Biochemist: A phenylalanine on a target loop marks this site, beside strands bearing two isoleucines. The target is an MmcB-related DNA repair protein from Alphaproteobacteria: MEHKQNDLFAQLDAIDSNNPPLIAAEGIIRGTTRLIRDMGFEVLEEFKLNSRRRVDLAGFDRKGRCVIVEVKSSLADFQADNKWHNYLPHCDFFYFAVDDDFPRDVLPAAEGLIIANAFQGAVIRPADERKMNGSRRRTQLLNFARVSARRVAQWRDPAPRAFY

The starting design is a 92-residue minibinder: MSERERRRRAKFLLEKLKSTLKMIRSAIKRLESGDGGNDEEDEYMARVLISRFKRTLEELKEVISEDQEEELKELEEEFEELEERFERIRAR

How do they meet?

Structural biologist: The binder's first helix lies against target F119, Q120 and I115. Its second covers target I124 and pairs acidic side chains with target R104 and R125. All structures and mutation effects here are computed predictions, not measurements. Each step is compared with the parent, the best design so far.

Biochemist: Do R30E and Y44F improve complementarity with the target?

Structural biologist: No, predicted binding worsens sharply, so the parent stays. Binder R30 forms a salt bridge with target D100, and binder Y44 rests on target I124. The variant cannot be placed reliably. Glutamate might repel D100, but the mutations are not separated.

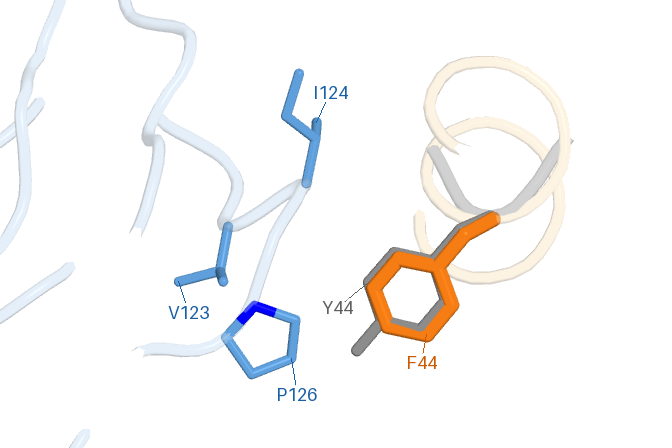
Binder Y44F overlaid on the parent's pose, with the old side chain gray, the new one orange, and target V123, I124 and P126 blue. These views use one predicted model apiece and draw its polar contacts as dashes; the description keeps to bonds found in a majority of the models.

Biochemist: Do K11Q and S19V undermine what the parent does well?

Structural biologist: Yes, severely in the prediction, and both are dropped. On the binder's first helix, K11 has no steady partner, while S19 hydrogen-bonds to target N117 and Q120 and touches F119. No convincing pose emerges; perhaps branched valine crowds that spot.

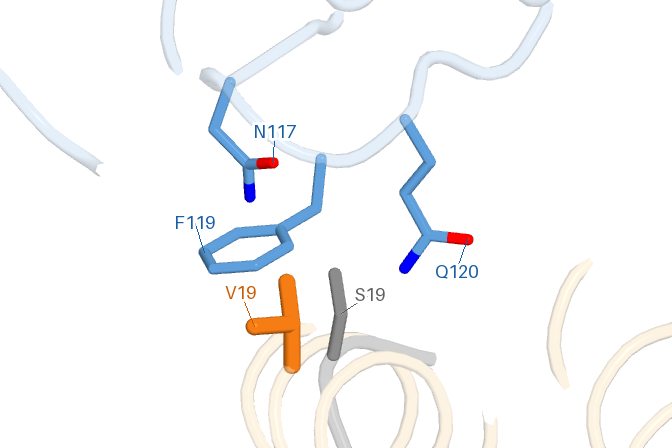
Binder S19V beside target N117, F119 and Q120.

Biochemist: Does S26N leave binding unchanged?

Structural biologist: Yes, predicted binding is about the same, so serine stays. The pose shifts, but either polar side chain hydrogen-bonds from the first helix to target D100, which may explain the tie.

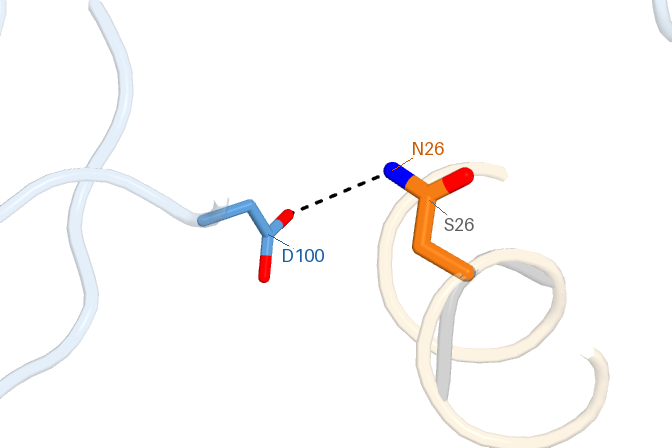
Binder S26N near target D100, with the parent overlaid on the new pose.

Biochemist: Is the variant with F12Y and S19A a stronger binder than the parent?

Structural biologist: Yes, it is predicted to be stronger and becomes the parent. Binder F12 has no steady contact, whereas Y12 packs against target N18 and F119 and hydrogen-bonds to R34, plausibly through its added hydroxyl. Binder A19 gives up serine's hydrogen bonds but still touches F119. The pose shifts too: binder K16 meets F119 and binder K22 pairs with target D101, while binder R30 loses its salt bridge and Y44 its packing. Neither mutation earns the credit alone.

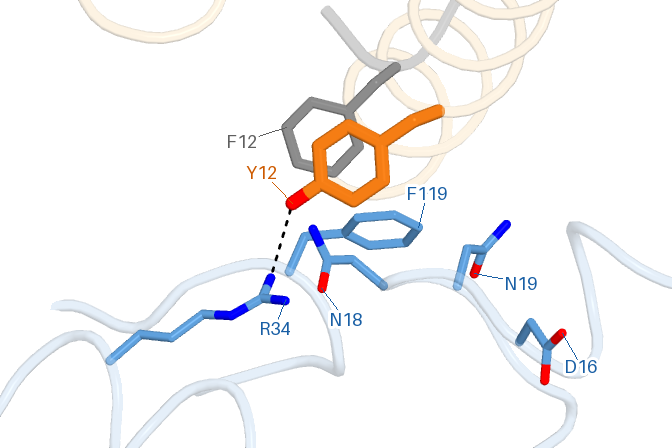
Binder F12Y among target D16, N18, N19, R34 and F119.

Biochemist: Give me a call on R9L with V48I: keep, cut, or indifferent?

Structural biologist: Keep both; modelled binding improves. On the first helix, binder R9 lacks a steady partner, but L9 nestles against target L8 and L12. Binder position 48, on the second helix, makes no lasting contact before or after. The leucine cluster is a plausible cause, though not an isolated one.

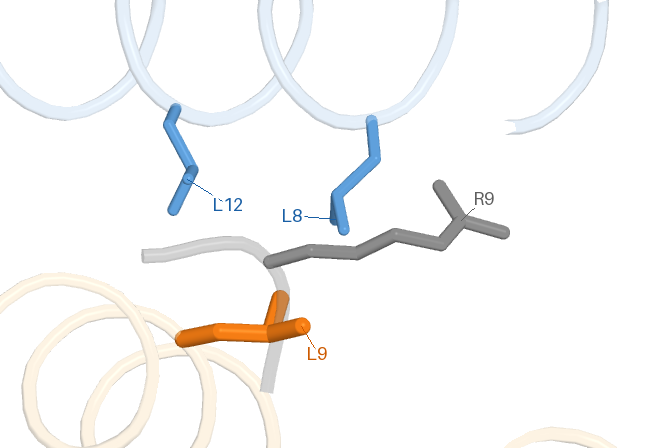
Binder R9L with target L8 and L12.

Biochemist: Evaluate the effect of E41L on affinity.

Structural biologist: Predicted affinity falls steeply, so the parent stands. Binder E41, on the second helix, lies against target I124 and forms a salt bridge with R125. With leucine there is no dependable pose, suggesting that hydrophobic bulk cannot replace the charge.

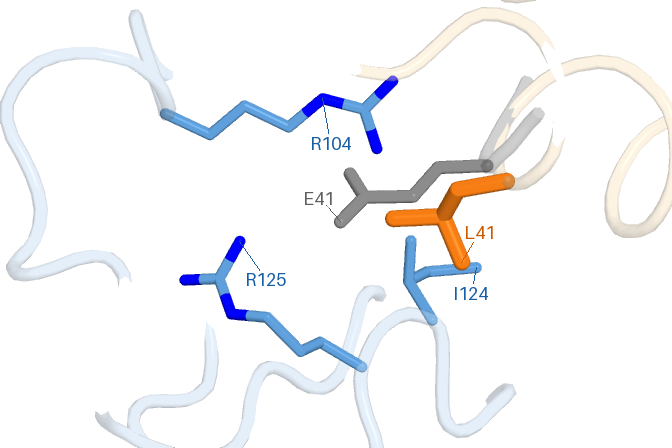
Binder E41L overlaid on the parent's pose near target R104, I124 and R125.

Biochemist: Does E41L improve complementarity when combined with D67E?

Structural biologist: No, computed binding is again far worse, and neither is kept. Binder D67, on the third helix, has no steady target contact. The pose remains uncertain, and lengthening that acid apparently cannot make up for losing binder E41.

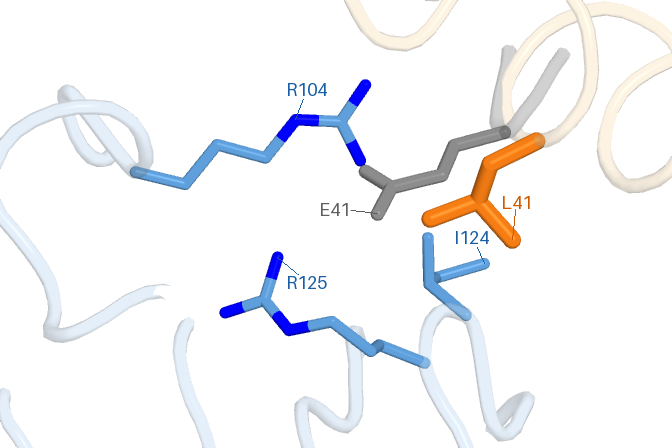
Binder E41L from the double mutant, overlaid on the parent's pose by target R104, I124 and R125.

Biochemist: Do K22E and R52A undermine the parent's strengths?

Structural biologist: Yes, predicted binding weakens, so both are discarded. Binder K22 pairs with target D100 and D101; glutamate engages neither, as expected of like charges. Binder R52, on the second helix, hydrogen-bonds to target Q120 and the G121 backbone, while alanine only grazes Q120. Salt bridges gained elsewhere do not appear to compensate, and either loss could matter.

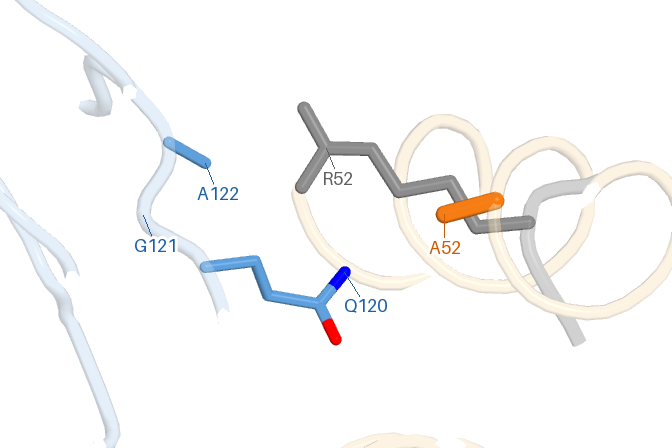
Binder R52A beside target Q120, G121 and A122.

Biochemist: Do N38H and E41W leave binding unchanged?

Structural biologist: No, modelled binding drops a long way, and the parent stays. Binder N38, in a loop, hydrogen-bonds to target D105, a link histidine loses. Binder W41 lies against target I124 and P126 but cannot form the R125 salt bridge. Packing again seems a poor substitute for the acid, although the loop mutation may share the blame.

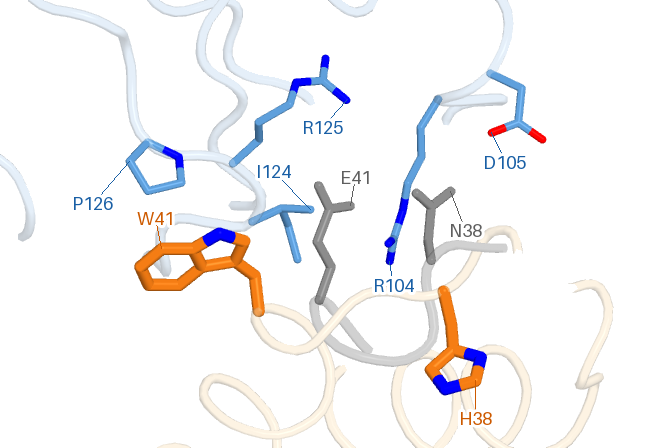
Binder E41W and N38H with target R104, D105, I124, R125 and P126.

Biochemist: Is the variant with E15K and R30M stronger than the parent?

Structural biologist: No, it is predicted to be much weaker and is set aside. In the parent, binder E15 touches target F119, and binder R30 hydrogen-bonds to the target's D100 backbone, close to the positive R104. Methionine would remove that repulsion but also the hydrogen bond. Without a trustworthy pose, the cause stays open.

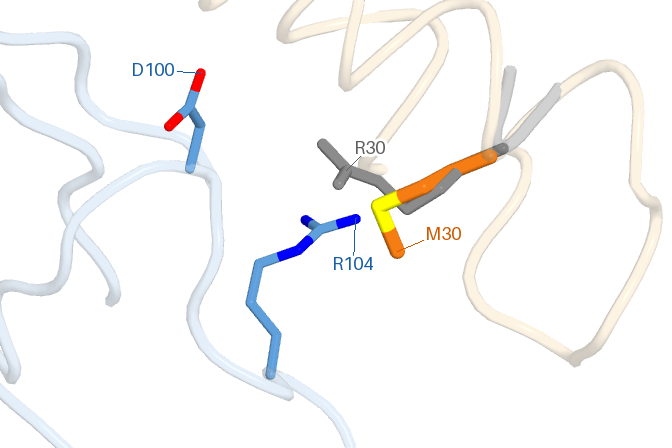
Binder R30M near target D100 and R104.

Biochemist: What is your call on Y12G with K16D?

Structural biologist: Cut; predicted binding worsens greatly. Binder Y12 contacts target I15, F119 and R34, and binder K16 also leans on F119. Glycine removes the ring, aspartate shortens the reach, and both tend to destabilize helices. Any of these could explain why no reliable pose appears.

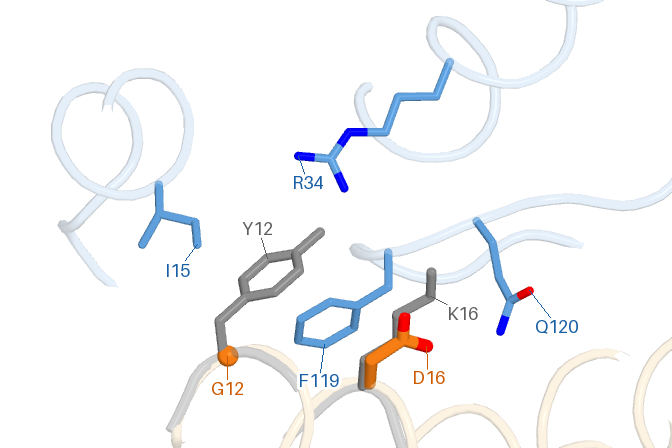
Binder Y12G and K16D overlaid on the parent's pose with target I15, R34, F119 and Q120.

Biochemist: Evaluate the effect of Y44R and E69I on affinity.

Structural biologist: Predicted affinity increases, and both carry forward. Binder Y44 only brushes target V123 in this parent, whereas R44 packs against target I124 and P126, perhaps using its long, flexible stem. Binder I48 now reaches target A122, though binder K22 loses its bridge to target D100. Position 69, on the binder's third helix, has no steady contact either way, so arginine is the likelier contributor, without proof.

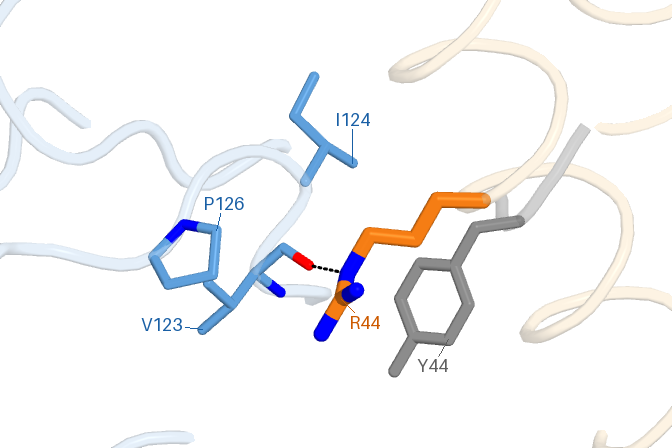
Binder Y44R beside target V123, I124 and P126.

Biochemist: Do A19V and R30Y improve the fit at the interface?

Structural biologist: No, computed binding is far worse, with no credible pose, so both go. Binder A19 sits against target F119, where valine may again be too bulky. Tyrosine also cannot reproduce the salt bridge that binder R30 makes with target D100 in this parent.

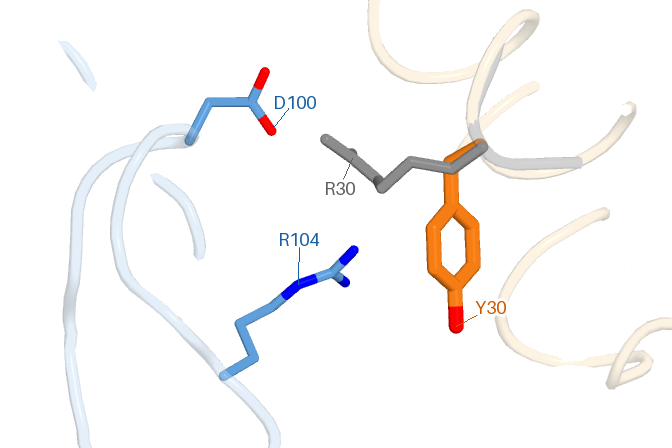
Binder R30Y overlaid on the parent's pose near target D100 and R104.

Biochemist: Do R8E and M23D undermine what the parent does well?

Structural biologist: Yes, heavily in the prediction, and neither stays. On the first helix, binder R8 touches target L12 and pairs with target D16, while binder M23 packs against target D100 and I115. The variant's placement is uncertain, but each new acid could face a target aspartate and be repelled.

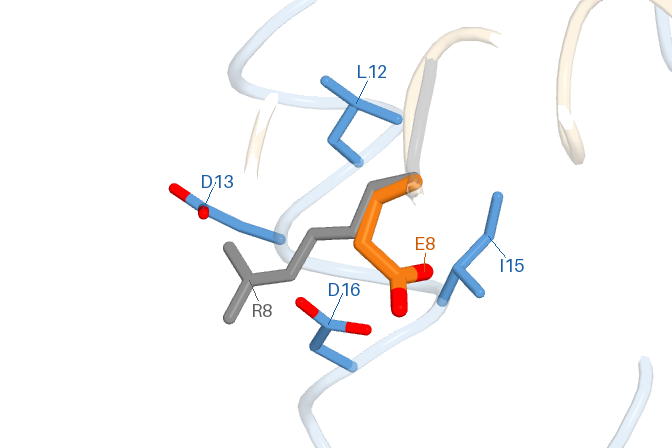
Binder R8E overlaid on the parent's pose by target L12, D13, I15 and D16.

Biochemist: Does M45L leave binding unchanged?

Structural biologist: No, predicted binding goes up, and leucine is kept. Binder M45, on the second helix, touches target I115 and I124; L45 retains only I124, and binder S26 loses its hydrogen bond to target D100. The contacts do not explain this gain.

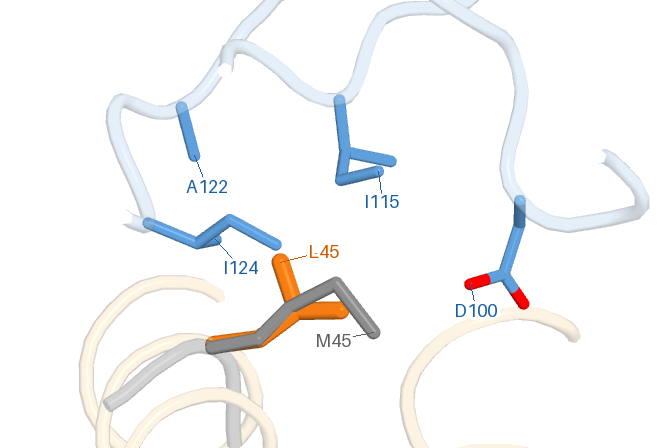
Binder M45L with target D100, I115, A122 and I124.

Biochemist: Which design is best overall?

Structural biologist: The one carrying R9L, F12Y, S19A, Y44R, M45L, V48I and E69I. Its interface is modelled confidently, and its predicted binding is far better than at the start: MSERERRRLAKYLLEKLKATLKMIRSAIKRLESGDGGNDEEDERLARILISRFKRTLEELKEVISEDQIEELKELEEEFEELEERFERIRAR

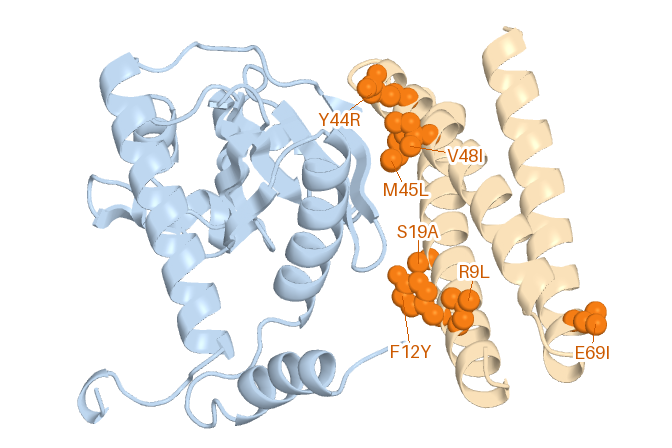
The final complex, with the target pale blue, the binder pale orange, and side chains that differ from the start as orange spheres.

Biochemist: So what does this target want from a binder?

Structural biologist: The predictions favor surrounding target F119 with binder Y12, E15, K16 and a small A19, with the tyrosine also hydrogen-bonding to target R34. Along the target's strands, they favor binder R44, L45 and I48 packing over target I124 and A122, while binder T20 and R52 hydrogen-bond to target Q120. Leucine at binder position 9 arrives with a gain, although its contacts do not persist in the final model.

They also favor matched polar partners: binder E41 and D42 facing target R104, E41 also reaching target R125, binder R30 facing target D100, and binder N38 bonding to target D105. The clearest thing to avoid is a hydrophobic replacement for binder E41. Paired mutations argue more tentatively against valine at binder position 19, acids at 8, 16, 22 or 23, and giving up binder Y12, R30 or R52.